Binder design against a DUF2844 domain-containing protein from Pseudomonadota

Target sequence: MRNHVVPLLLALSSPAFAGLGGNPAPVAVGGPGASVAQRLVPARPYTVRDIRTGDGGTIREYVSAEGKVFGVAWAGPTMPDLRELFGEQFEEFREGVRARRNARGPVSIARPNLVVQSGGHMRAFRGRAWLPQLLPAGVSGDEIK

Starting binder sequence: PSAVYEALAEFVDEEQLEILDRIFGKLPPDLFEGTEPDDVSDEQWDAFLDAVYEVVDDQETRDDFIILMRLLISGGGYESLQ

Backbone model:
């Protein structure tokens, strides 16, 4: 429900959630001063939403023809807000980490419904995630960069 | 404070910082002395994990600190996953 100035909008307006499996995240996920550009990828069945974060990093959302984010990648000097980027999939991510709580080193989760790979170091973080069941035909997770 | 503590503190809010301080209060004060996040050993990791489970009763909160620590000490791994 938007603020009090739009009383005639239906409560059923479509974005139930943003992030993986849902609508693209708001540009604010990249922090103050973030900017966004969308681009078509030639001969591929998706668009990429490039967010340049205010601190000089990048967040990329891979968006299907149906308008759903099926993959996300990040790189930059600060850790992005993974709760916002993963959306409803954050709980699956938390469960994946909990299932291997004694492991250390890069996060590498490969579940039937969620893959997460992280790496990098302080001031040069990077990672990616995708939903295997939402990959468009002919698209592999390796394309999420 | 250690480089590990400073790295974790950079990414938490006020409520989480209070919890982080309690976690570190259970650790030997020199556990991470001279250790950069990328260089955390298995023994240091195990001590951190034990302190998290001792201090924090809520499993979601435990998971959040574990996630944060793992992401901060990830060093180099993403490139090898290609």

All structures and outcomes here are computed predictions, and none has been tested experimentally.

Problem. What does E79A do in the binder's C-terminal loop?

Solution. It is predicted to be tolerated, with no real change. Glu79 lies against the target's Arg126, while alanine makes no lasting contact, so that interaction seems dispensable. The starting design is kept.

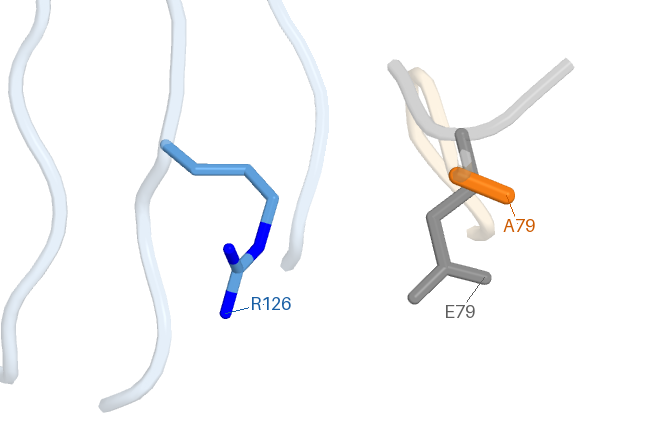
E79A near target Arg126, with the old side chain gray, the new one orange and target residues blue. In every panel, a dashed line is a polar contact in that particular model; the text counts only contacts that most of the models share.

Problem. How does P37A+E60P+I66L compare with the starting design?

Solution. The predicted effect is strongly negative, and the variant is dropped. Originally, loop residue Pro37 rests on the target's Met122, while in helix 4 Glu60 forms a salt bridge with target Arg94 and Ile66 grazes the surface. The variant cannot be placed reliably. Proline may disrupt the helix as well as remove the bridge, though its share is unknown.

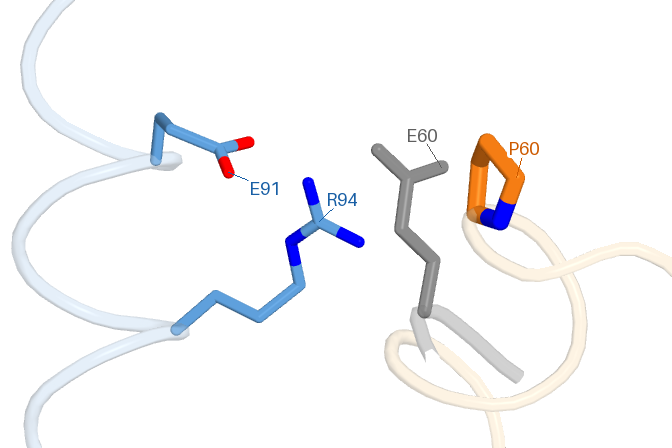
E60P with target Glu91 and Arg94.

Problem. What follows from Y78W in the C-terminal loop?

Solution. Predicted binding is stronger, making this the best design so far. Like tyrosine, tryptophan covers the target's Arg126, Gly127 and Arg128, but it packs against Gln117 in place of Gly119. Its broader ring plausibly fits these strands better, since glycine leaves room for a flat side chain. Binder Leu81 also gains target Pro106, although some contacts elsewhere lapse.

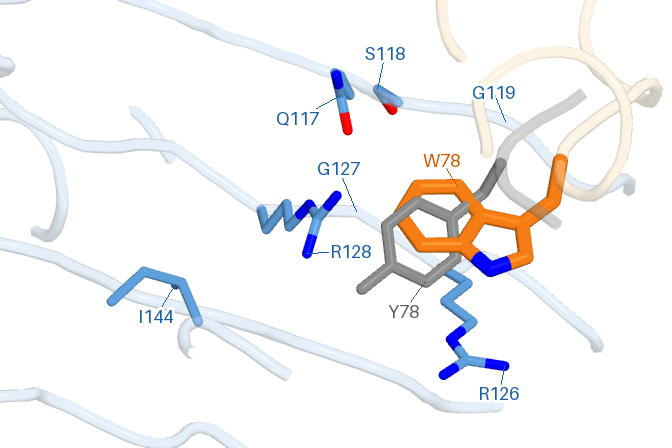
Y78W with target Gln117, Gly119 and Arg126 to Arg128.

Problem. With Trp78 in place, what is the effect of D64E+G77L+L81T?

Solution. The model finds this variant less likely to bind, and it is set aside. In helix 4, Asp64 bridges the target's Arg83 and Arg94, whereas the longer glutamate holds only Arg83. In the loop, Leu77 reaches target Arg126, but the small, polar Thr81 gives up leucine's packing on Pro106 and Gln117. Either loss could outweigh the gain.

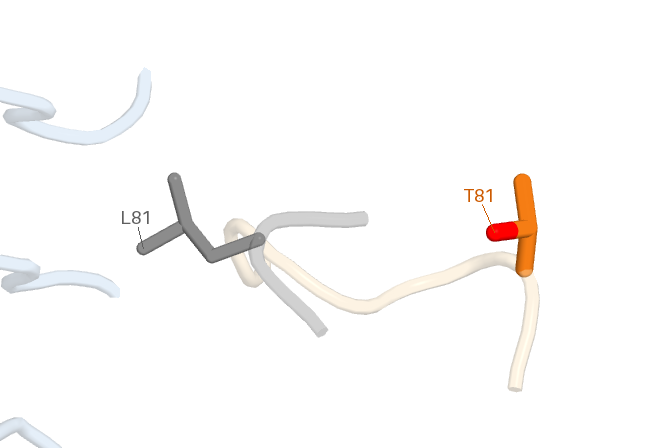
L81T, with the old binder overlaid on the new pose.

Problem. How does I67E+R70K+W78L fare?

Solution. It is predicted to be severely damaging and is discarded. In the best design so far, Ile67 of helix 4 sits on the target's Phe93, Arg94 and Val97, and neighboring Arg70 hydrogen-bonds to the target backbone at Ala103, Gly105 and Pro106. No dependable complex emerges for the variant. Charge on a greasy patch, lysine's more limited hydrogen bonding and the missing Trp78 ring could each contribute.

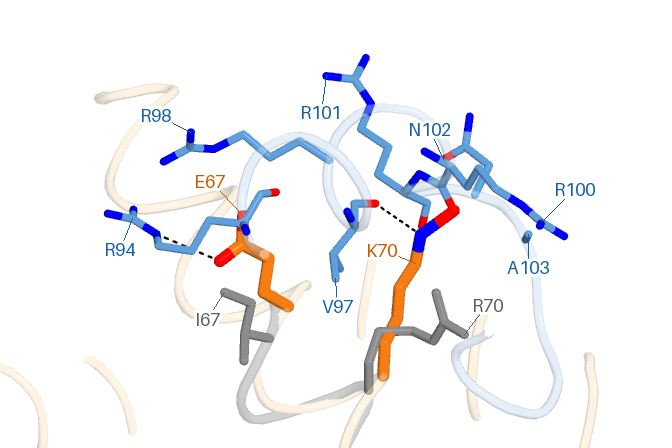
R70K and I67E with target Arg94, Val97 and Arg100 to Ala103.

Problem. What happens with F11E+W45Y+L81F?

Solution. The predicted effect is positive, and all three substitutions are carried forward. In helix 1, Phe11 had only brushed the target, while Glu11 lies against its Met79. In helix 3, Trp45 rested on target Arg104, whereas Tyr45 packs on Arg101 and hydrogen-bonds to its backbone. Phe81 keeps leucine's contacts, extends to target Ser108 and Ser118, and adds a backbone hydrogen bond to Arg128. Wider coverage may explain the gain, but no single substitution can be credited.

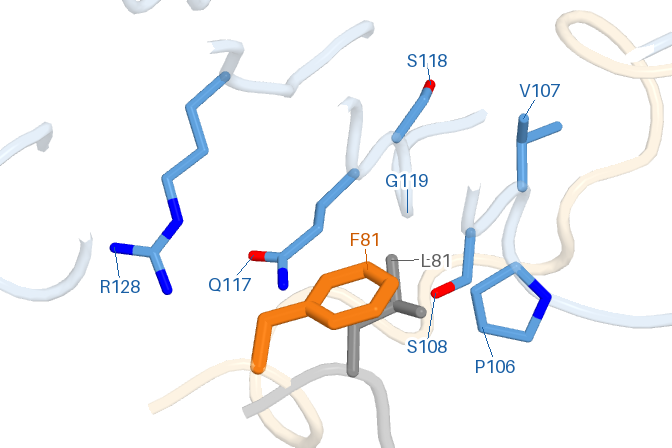
L81F with target Pro106, Ser108, Gln117, Ser118 and Arg128.

Problem. What about S41T, in the loop before helix 3?

Solution. Predicted binding is essentially unchanged. Neither serine nor threonine touches the target consistently here, so the extra methyl group probably has little to act on. Ser41 stays.

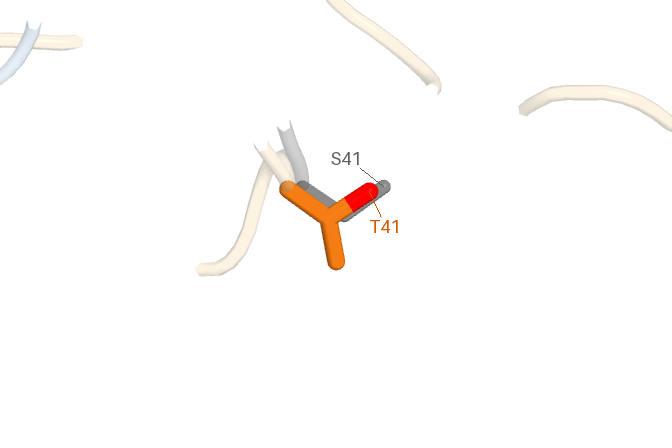
S41T on the binder.

Problem. What does the model make of Y45F+L49I+F81M?

Solution. Predicted binding is much weaker, so the substitutions are dropped. Lacking a hydroxyl, Phe45 loses the hydrogen bond to the target's Arg101 and lies against Asn102 and Arg104. Its helix neighbor at position 49 also shifts from Arg101 to Asn102. Flexible Met81 retains none of the phenylalanine's contacts. Both the hydroxyl and the ring may matter.

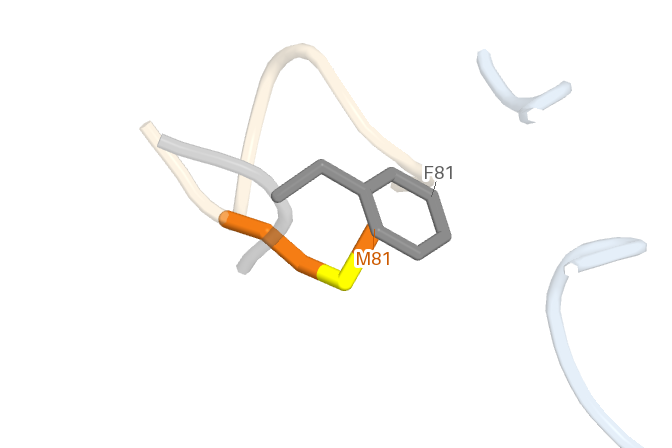
F81M, with the old binder superimposed on the new pose.

Problem. How does S80F affect the C-terminal loop?

Solution. The predicted effect is sharply negative, and Ser80 remains. Serine only skims the target's Pro106, while Phe80 packs on Gln117 and makes a backbone hydrogen bond to Arg128. However, binder Trp78 loses target Gly127 and Arg128, and Phe81 moves off Pro106 onto Arg126 to Arg128. The new ring seems to displace better-placed neighbors.

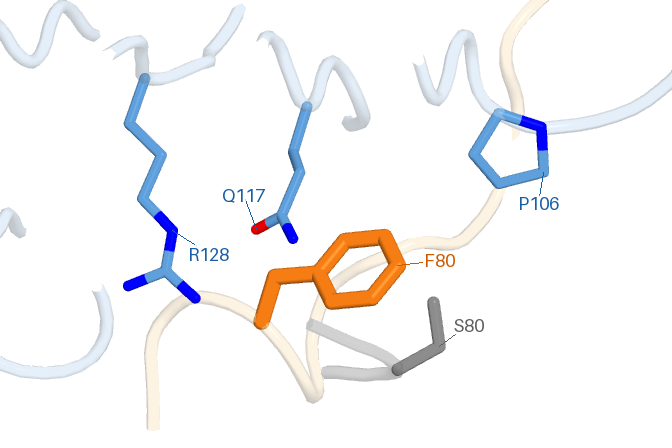
S80F with target Pro106, Gln117 and Arg128, the old binder overlaid on the new pose.

Problem. What is the outcome of E60R+L68Y+G75Y?

Solution. By the model, this variant is far less likely to bind, and it is not kept. Arg60 pairs with the target's Glu91, but faces a like charge at Arg94, where glutamate had a salt bridge. Position 68 in helix 4 trades packing on target Met79 for a hydrogen bond to Arg83. Tyr75, replacing a loop glycine that hardly touched, engages target Gly120 and His121. The new contacts apparently fail to repay the lost ones.

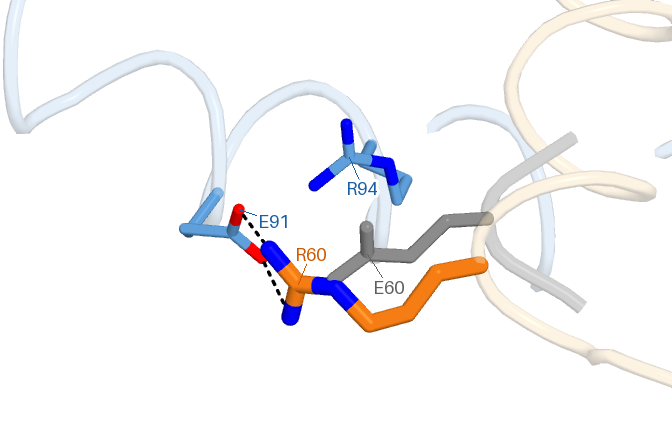
E60R with target Glu91 and Arg94.

Problem. Where does E10D+D42Y+Y53N leave the design?

Solution. It is predicted to be very damaging and is rejected. In helix 1, the shorter Asp10 loses glutamate's salt bridge to the target's Arg123. In helix 3, Tyr42 still touches target Arg104 but lacks aspartate's charge pairing, and Asn53 gives up tyrosine's packing on Arg101. Each change loosens the hold on an arginine, which probably adds up.

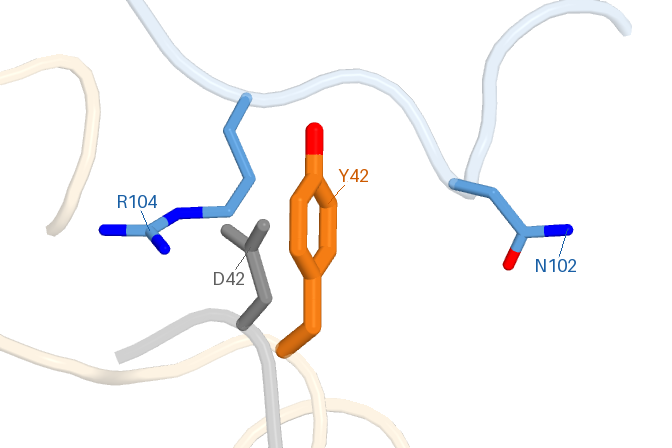
D42Y with target Asn102 and Arg104.

Problem. What do E11Y+E60D+L71I do together?

Solution. Predicted binding is much stronger, and this becomes the best design so far. Glu11 simply lay against the target's Met79, while Tyr11 also hydrogen-bonds to its backbone and reaches Phe125. In helix 4, Ile71 keeps leucine's contact with Met79 but exchanges target Val107 for Phe125. Asp60 preserves the Arg94 bridge. Tighter packing around the hydrophobic Met79 and Phe125 is a likely explanation.

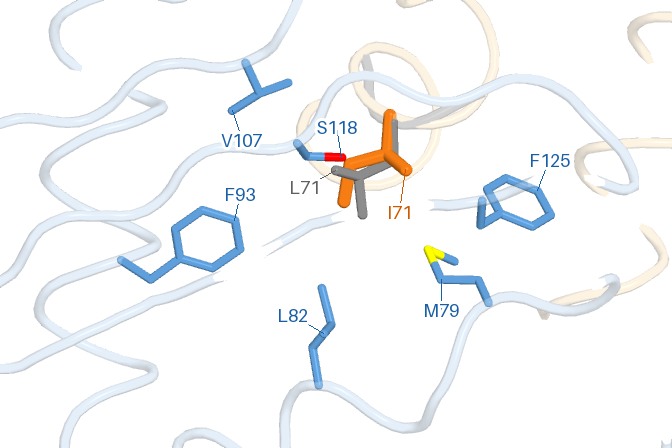
L71I with target Met79, Val107 and Phe125.

Problem. What does G76L do in the loop after helix 4?

Solution. Predicted binding falls steeply, so Gly76 is retained. Leucine keeps the backbone hydrogen bond to the target's Gly120 and adds packing on Pro106. Yet binder Trp78 and Phe81 lose backbone hydrogen bonds to target Gly119 and Arg128, respectively, and Tyr11 leaves Phe125. Glycine's small size and flexibility may be what lets the loop settle.

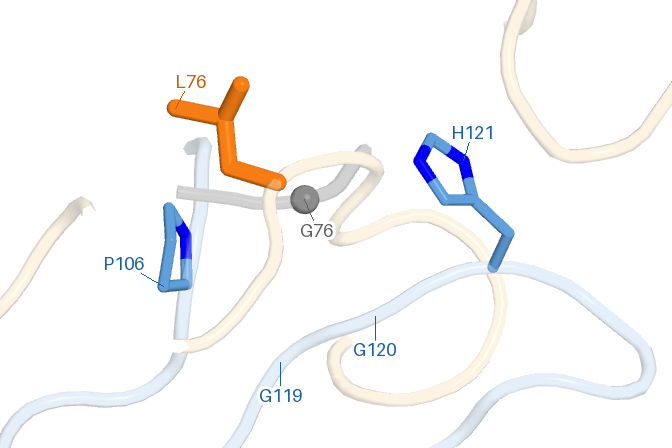
G76L with target Pro106 and Gly119 to His121.

Problem. How does L49M+L72E+I73P perform?

Solution. The predicted effect is heavily negative, and the variant is discarded. Beforehand, Leu49 rests on the target's Arg101, Leu72 covers Met122 and Phe125, and Ile73 just brushes Arg104. Afterward, the binder's placement is too uncertain to read contacts. A charge against hydrophobic residues and a proline in helix 4 are both plausible causes.

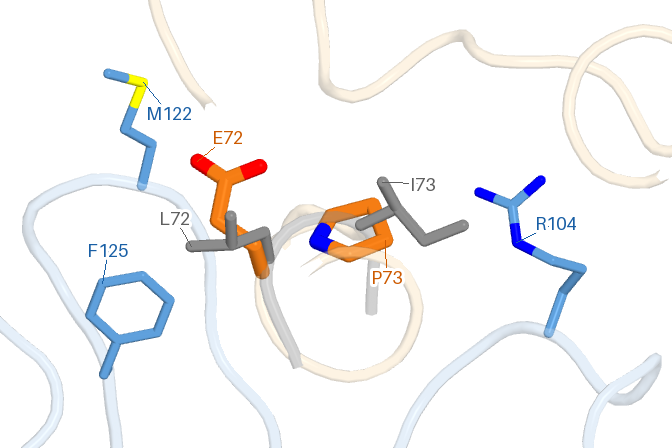
L72E and I73P with target Arg104, Met122 and Phe125.

Problem. What happens when D60E restores the original glutamate?

Solution. It is predicted to be tolerated, with no clear difference, and Asp60 stays. Both acids bridge the target's Arg94 while sitting near its Glu91. This suggests that the earlier gain from E11Y+E60D+L71I came from position 11, position 71 or both.

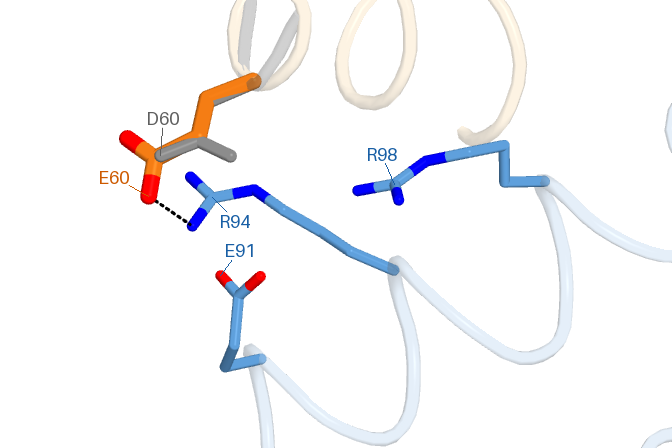
D60E with target Glu91, Arg94 and Arg98.

Problem. What is the result of V40E+Q59V+D63E?

Solution. The variant is far less likely to bind, by the model, and is not adopted. Before the change, the backbone of loop residue Val40 hydrogen-bonds to the target's Arg104. In helix 4, Gln59 leans on target Arg98 and Asp63 forms a salt bridge with it. The variant yields no trustworthy arrangement, so contacts cannot identify the cause.

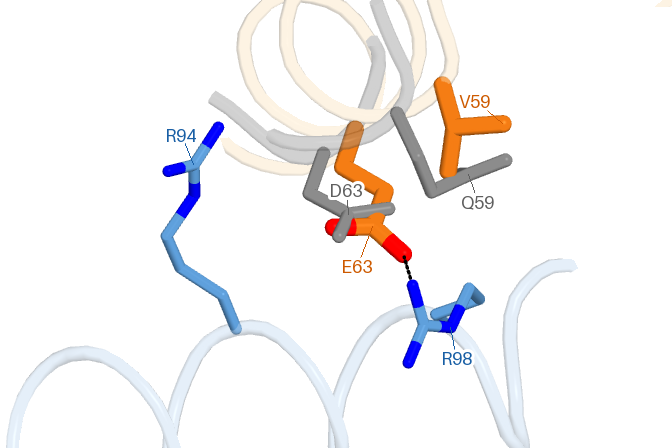
D63E and Q59V with target Arg94 and Arg98.

The best design overall carries F11Y+W45Y+E60D+L71I+Y78W+L81F and is predicted to bind much more strongly than the starting design.

Final binder sequence: PSAVYEALAEYVDEEQLEILDRIFGKLPPDLFEGTEPDDVSDEQYDAFLDAVYEVVDDQDTRDDFIILMRILISGGGWESFQ

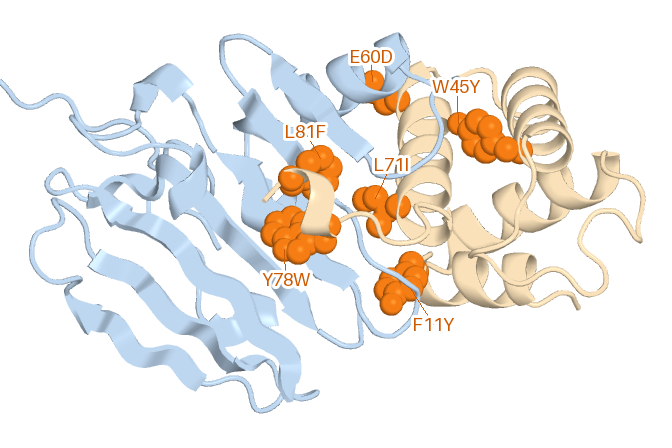
The final complex, with the target pale blue, the binder pale orange and side chains that differ from the start as orange spheres.

The predictions favor a binder that meets this target's arginines with acids: Glu10 for Arg123, Asp42 for Arg104, either acid at position 60 for Arg94, Asp63 for Arg98, and Asp64 for Arg83 and Arg94. Binder Tyr45, Leu49 and Tyr53 pack on target Arg101, while binder Arg70 hydrogen-bonds to the nearby target backbone.

They also favor hydrophobic cover, with binder Ile67 on target Phe93 and Val97, and binder Tyr11, Ile71 and Leu72 around target Met79, Met122 and Phe125. In the C-terminal loop, aromatic Trp78 and Phe81 suit the target's strands, with Gly76 and Ser80 staying small.

The predictions disfavor bulky residues at 76 and 80. Prolines in helix 4, charges at 67 or 72, and removal of the acids facing the arginines also look best avoided, though these were tested only alongside other substitutions.